The target is a type II toxin-antitoxin system RelE/ParE family toxin from Bacteroidota.

Target sequence: MVEIRWLKEALDDMKDIHGYIARDSKSYARRQVVQLTDKVQILKTRILIGKIVEEVSREDIREIVHGHYRIIYRIVNDKRVDVLFVHHGARDIHRRLKDV

Starting antibody Fv, numbered sequentially along each chain: VH: QVQLKESGPGLVAPSQSLSITCTVSGFSRTGYYDHWVRQPPGKGLEWLGVIDDDGNTKYNSALMSRLSINRDNSKSQVFLKLNSLQTDDTAIYYCARVEKDNYIGIDYWGQGTLVTVSA VL: DIQMTQSPASLSASVGETVTITCRASENIDLPLAWYQHKQGKSPQLLVYNMFFLEEGVPSRFSGSGSGTQFSLKINSLQPEDFGSYYCQHYENGIFTFGGGTKLEIK

All structures here are computed, and every binding outcome is a prediction drawn from them, not a measurement.

The first variant is light I29T, at a CDR-L1 residue with no consistent target contact. It appears to have no effect on predicted binding. Threonine only grazes target K44, probably too little to matter, so the starting design remains the reference.

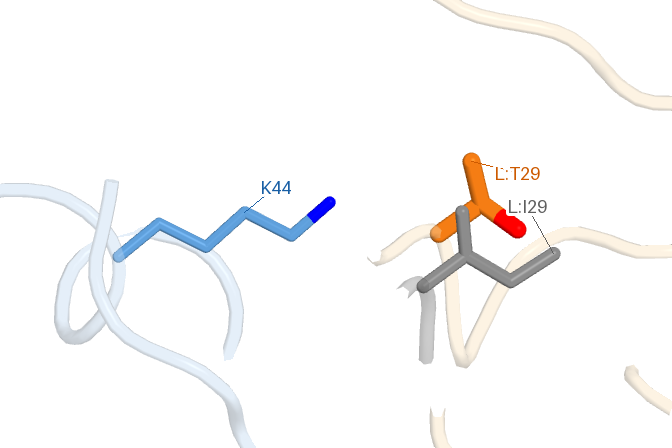
Light I29T near target K44, with the old side chain gray, the new one orange and target residues blue. The close-ups each come from a single predicted structure, whose polar contacts are dashed; some don't hold up in repeat predictions, and the text doesn't count them.

Light N28E changes a CDR-L1 asparagine that rests against target E3. The predicted consequence is weakened binding. The variant cannot be placed reliably on the target, plausibly because two carboxylates repel each other. N28 stays.

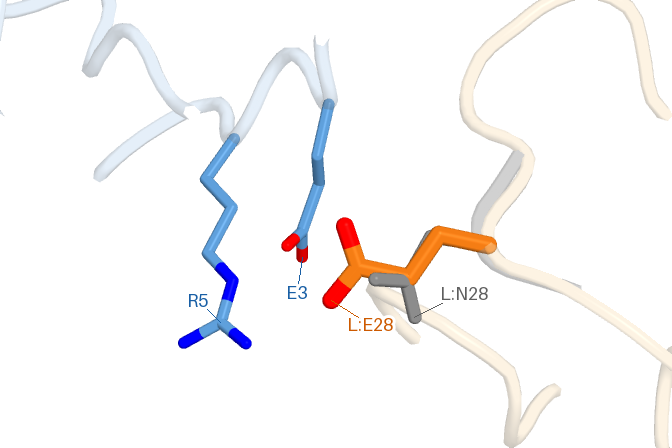
Light N28E, laid onto the reference pose, beside target E3 and R5.

Heavy E99T replaces a CDR-H3 glutamate that forms a salt bridge with target R31. Checked in silico, it looks like an upgrade and becomes the reference. Threonine makes no lasting contact, while heavy N102 takes over from heavy I104 against target R30. The loop may settle differently, but the contacts do not clearly explain the gain.

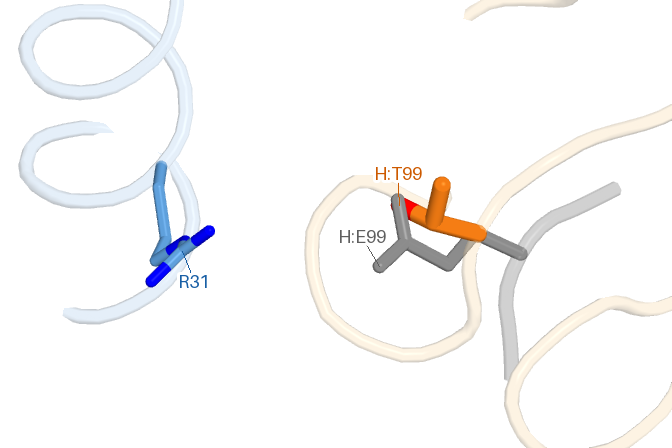
Heavy E99T near target R31.

The next variant combines heavy I104S with light N28E, L31G and E92R. In the reference, heavy I104 touches target V34, light N28 hydrogen-bonds to target E3, light L31 nestles against target W6, L11 and T37, and light E92 pairs with target K44. The predicted outcome is a large loss, with no dependable pose, and the variant is dropped. Lost hydrophobic surface and like charges brought together could both contribute.

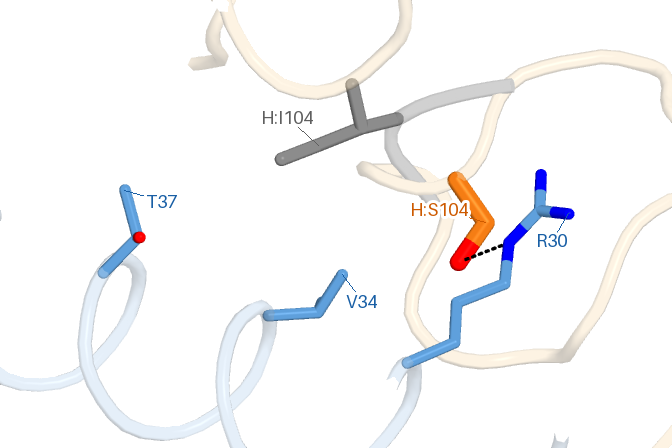
Heavy I104S with target R30, V34 and T37.

Light L31T alters only the CDR-L1 leucine lying against target W6, L11 and T37. The result is a looser predicted binder than the reference, with an uncertain pose. Threonine is shorter and more polar, so it probably covers this largely hydrophobic patch poorly. L31 stays.

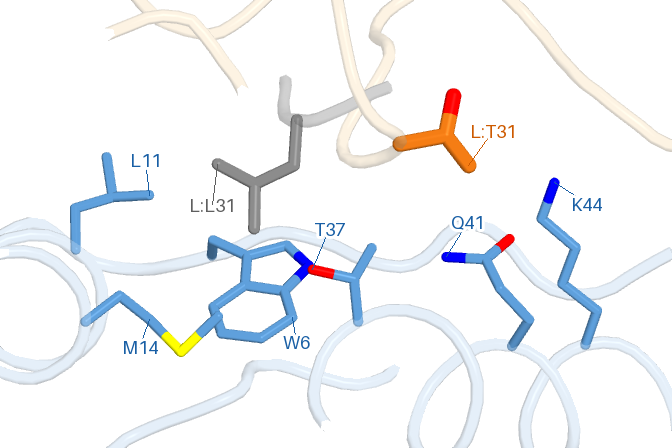
Light L31T, laid onto the reference pose, among target W6, L11, M14, T37, Q41 and K44.

Heavy D107L comes with light L31I and Y49N. Heavy D107 brushes target R30, light L31 covers the patch around target W6, and framework residue light Y49 hydrogen-bonds to target H18 and leans on R30. The combination appears to impair predicted binding severely and is discarded. No reliable pose emerges. Isoleucine branches closer to the backbone than leucine and asparagine lacks tyrosine's reach, but neither effect is isolated.

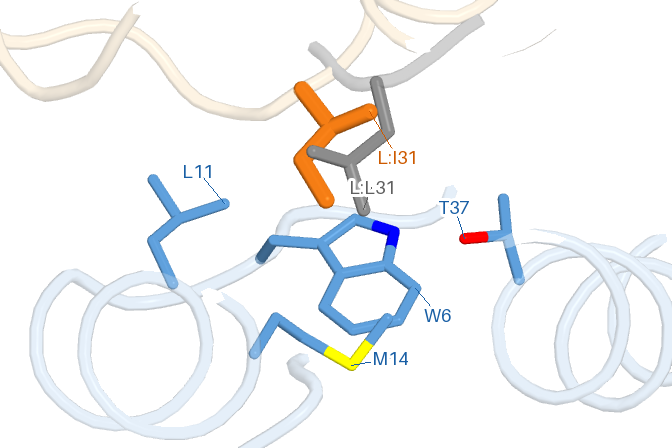
Light L31I with target W6, L11, M14 and T37.

Another variant joins light L31I and Y49H, at those same sites, to heavy D101V, whose aspartate skims target R31, V34 and Q35. The predicted consequence is weakened binding, with an unresolved pose, so the reference stands. Histidine keeps a ring but may not reproduce tyrosine's hydrogen bond, though the other mutations could equally be responsible.

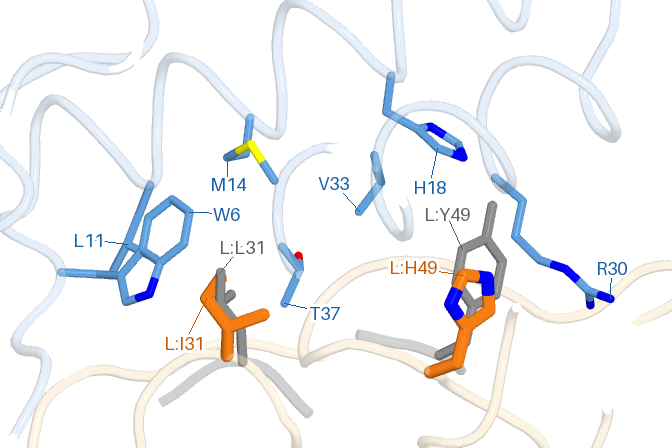
Light L31I and Y49H with target W6, L11, M14, H18, R30, V33 and T37.

Light F53L changes a CDR-L2 ring seated among target M14, K15, H18 and V33. In silico, it looks like a downgrade, and its placement is uncertain. Leucine is still hydrophobic, which suggests that the site needs phenylalanine's size and flat shape. F53 is retained.

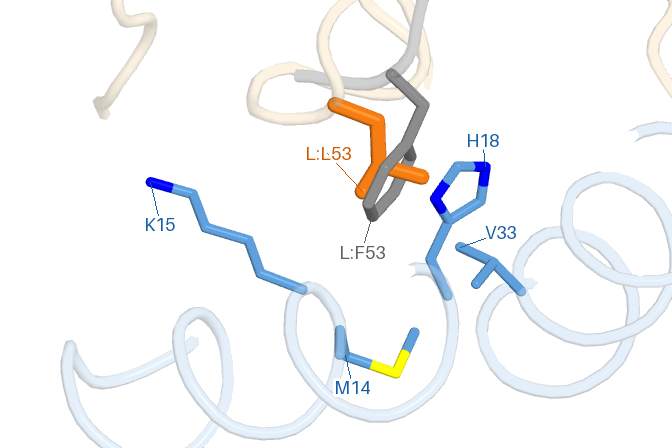
Light F53L among target M14, K15, H18 and V33.

Heavy G105N is paired with light E92G. The CDR-H3 glycine hydrogen-bonds through its backbone to target R30, and the CDR-L3 glutamate forms a salt bridge with target K44. The predicted outcome is a wash, and neither mutation is kept. Asparagine just grazes R30 and the new glycine makes no persistent contact, suggesting that both original interactions are dispensable.

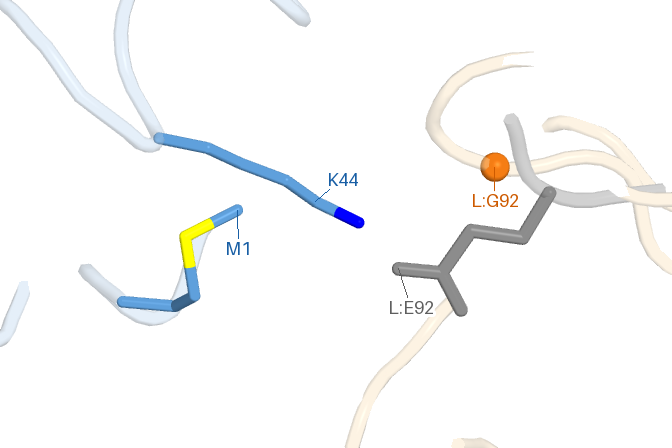
Light E92G near target M1 and K44.

Light D30V replaces a CDR-L1 aspartate in marginal contact with target W6. The variant is predicted to bind about as tightly as the reference and is set aside. Valine rests against target I4 and W6, but the added hydrophobic contact apparently brings no net benefit.

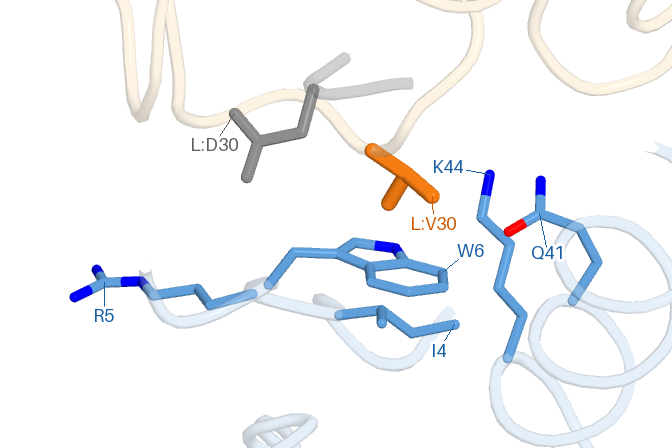
Light D30V with target I4, R5, W6, Q41 and K44.

Heavy G105N now comes alone, changing the glycine whose backbone bonds to target R30. It appears to leave predicted binding unchanged and is not adopted. Asparagine brushes target R30 and V34, light E92 gains contact with target K44, and light F53 loses target M14. These shifts may offset one another.

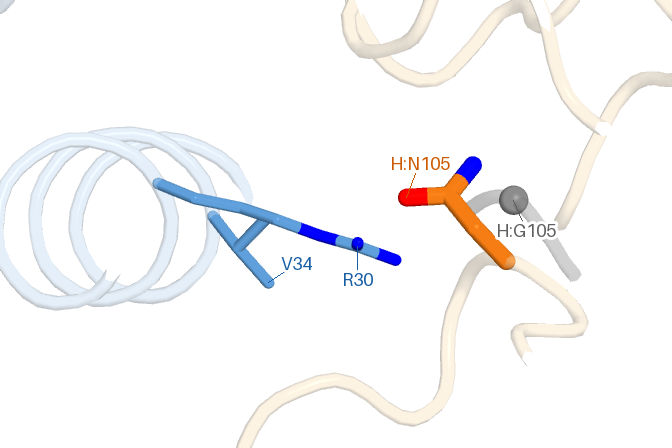
Heavy G105N beside target R30 and V34.

Heavy Y32V and Y103F come together. Y32, in CDR-H1, has no regular target contact, while Y103, in CDR-H3, lies against target V34 and D38 and hydrogen-bonds to D38. The predicted consequence is strengthened binding, and both join the reference. V32 stays off the interface, and F103 keeps the ring contacts without the hydrogen bond. Heavy I104 now reaches target T37 and light L31 reaches target M14, hinting at a closer fit that cannot be credited to either mutation alone.

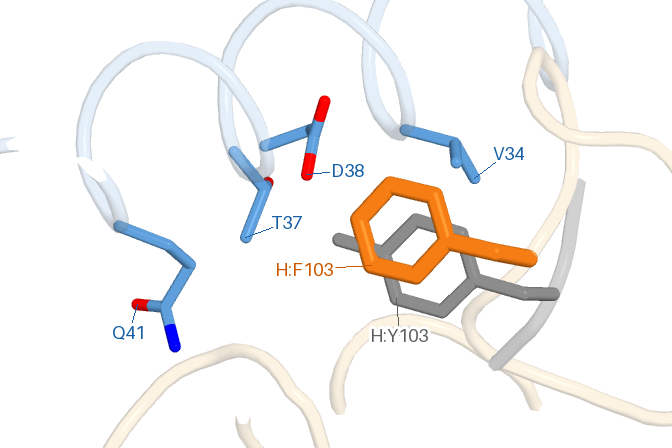
Heavy Y103F with target V34, T37, D38 and Q41.

The next variant carries heavy N102D with light D30G, F52M and E55F. Heavy N102 touches target R30 and R31, bonding to the R31 backbone, and light D30 touches target W6 and bonds to its backbone. In CDR-L2, F52 meets target L11 and K15, and E55 pairs with target R30. The set looks like an upgrade in silico and is carried forward.

Heavy D102 now forms a salt bridge with R30, which light F55 only skims. Light M52 keeps the old contacts, and light G30 grazes target Q41. Elsewhere, light P32 gains Q41 and light Y49 gains target V34, while heavy F103 loses its close contact with V34 and D38. Moving the arginine's charge partner into CDR-H3 may help, but that change is not isolated.

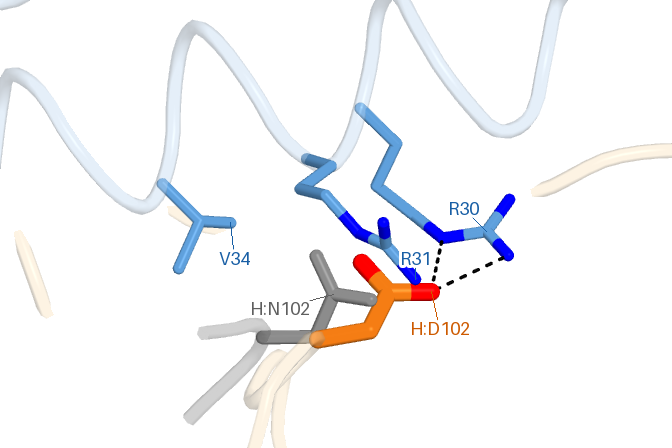
Heavy N102D with target R30, R31 and V34.

Heavy F103W is combined with light F53S and E56Q. Heavy F103 grazes target V34, light F53 fills the site around target M14 and H18, and light E56 touches target K26 and pairs with R30. The predicted outcome is a large loss with no trustworthy pose, so all are discarded. Removing the F53 ring is a plausible cause, given the leucine result, though the lost charge and bulkier tryptophan may contribute.

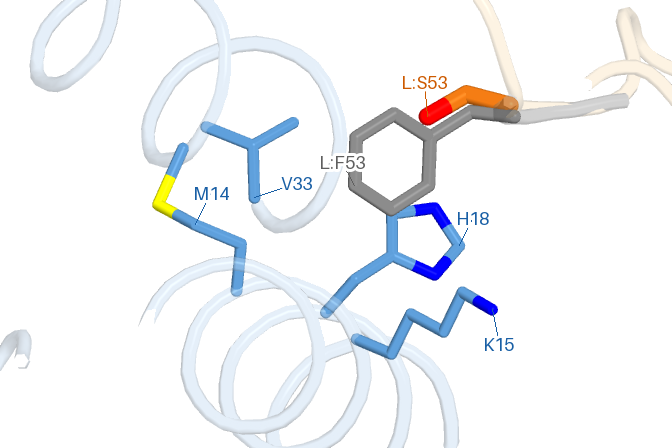
Light F53S, laid onto the reference pose, among target M14, K15, H18 and V33.

Heavy G105S accompanies light I29Y and M52L. Heavy G105 now lacks a stable contact, light I29 brushes target Q41 and K44, and light M52 lies against target L11 and K15. This variant is a tighter predicted binder and becomes the reference. Y29 and L52 keep their predecessors' contacts, and S105 grazes target R30. The gain may be indirect, since heavy D101 acquires a salt bridge with target R31 and heavy D102 reaches target V34, although heavy I104 loses R30 and light Y49 loses V34.

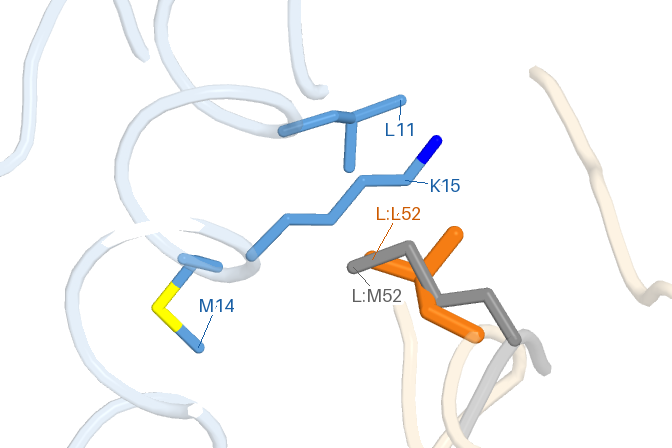
Light M52L with target L11, M14 and K15.

Light Y49S and F53W change the tyrosine touching target H18 and R30 and the phenylalanine among target M14, K15, H18 and V33. The pair appears to impair predicted binding greatly and is rejected. Serine makes no sustained contact, and tryptophan sits against target H18, R30, V33 and V34, away from M14 and K15. Light N50 also loses a hydrogen bond to the V33 backbone. The larger ring seems to shift toward the space tyrosine vacates, leaving its own site underfilled.

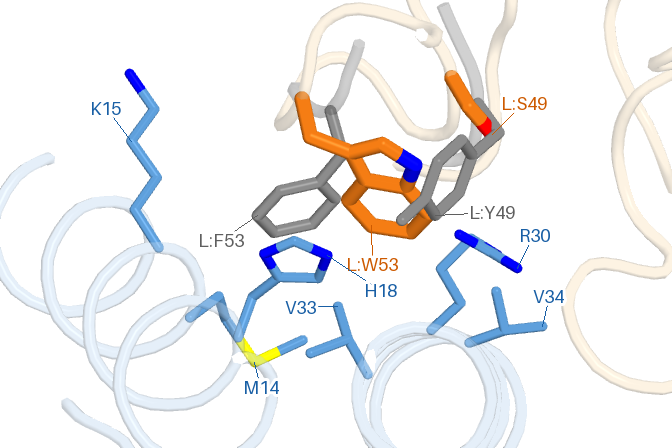
Light F53W and Y49S with target M14, K15, H18, R30, V33 and V34.

Heavy I104Y replaces a CDR-H3 isoleucine resting on target V34. The predicted consequence is strengthened binding, and the mutation is kept. Tyrosine spans target V34, T37 and D38 and hydrogen-bonds to both the side chain and backbone of D38. Light P32 also gains T37. Broader coverage and the polar anchor probably outweigh the loss of heavy F103's contact with V34 and light N50's bond to the target V33 backbone.

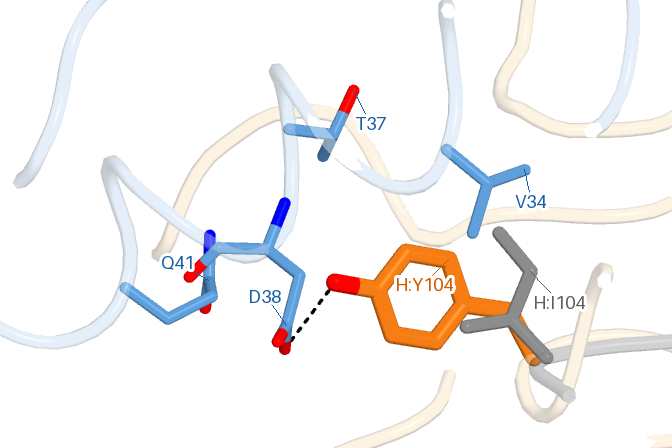
Heavy I104Y with target V34, T37, D38 and Q41.

This variant is the best overall, with a confidently modelled interface and far better predicted binding than the start. It carries heavy Y32V, E99T, N102D, Y103F, I104Y and G105S, and light I29Y, D30G, F52L and E55F.

Final sequences: VH: QVQLKESGPGLVAPSQSLSITCTVSGFSRTGVYDHWVRQPPGKGLEWLGVIDDDGNTKYNSALMSRLSINRDNSKSQVFLKLNSLQTDDTAIYYCARVTKDDFYSIDYWGQGTLVTVSA VL: DIQMTQSPASLSASVGETVTITCRASENYGLPLAWYQHKQGKSPQLLVYNMLFLFEGVPSRFSGSGSGTQFSLKINSLQPEDFGSYYCQHYENGIFTFGGGTKLEIK

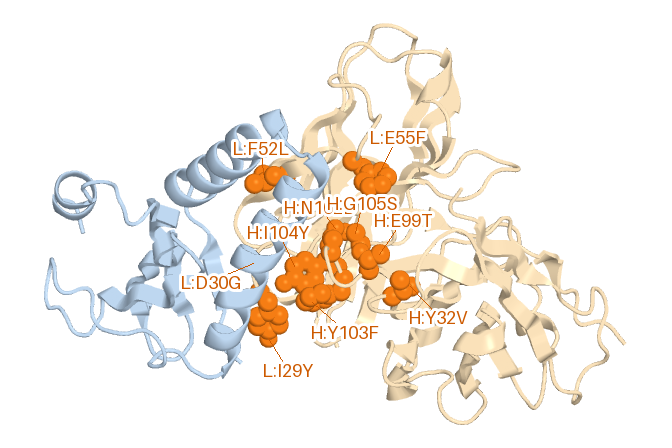
The final complex, with the target pale blue, the binder pale orange and side chains that differ from the start as orange spheres.

Against this target, the predictions favor well-fitted hydrophobic side chains on a largely helical face. That means leucine at light 31 against target W6, L11 and T37, phenylalanine at light 53 among target M14, K15, H18 and V33, and tyrosine at heavy 104 reaching target D38. Tyrosine at light 49, by target H18 and R30, also seems worth keeping, although it is never changed alone. Light 52 accommodates several hydrophobic residues.

Around this core, the best model places acidic heavy D101, heavy D102 and light E56 opposite target R31, R30 and K26, respectively. Not every salt bridge matters, as those of heavy E99 and light E92 appear expendable. The predictions argue against glutamate at light 28 beside target E3, against shrinking or reshaping light L31 and F53, and against trading light Y49 for a smaller polar residue.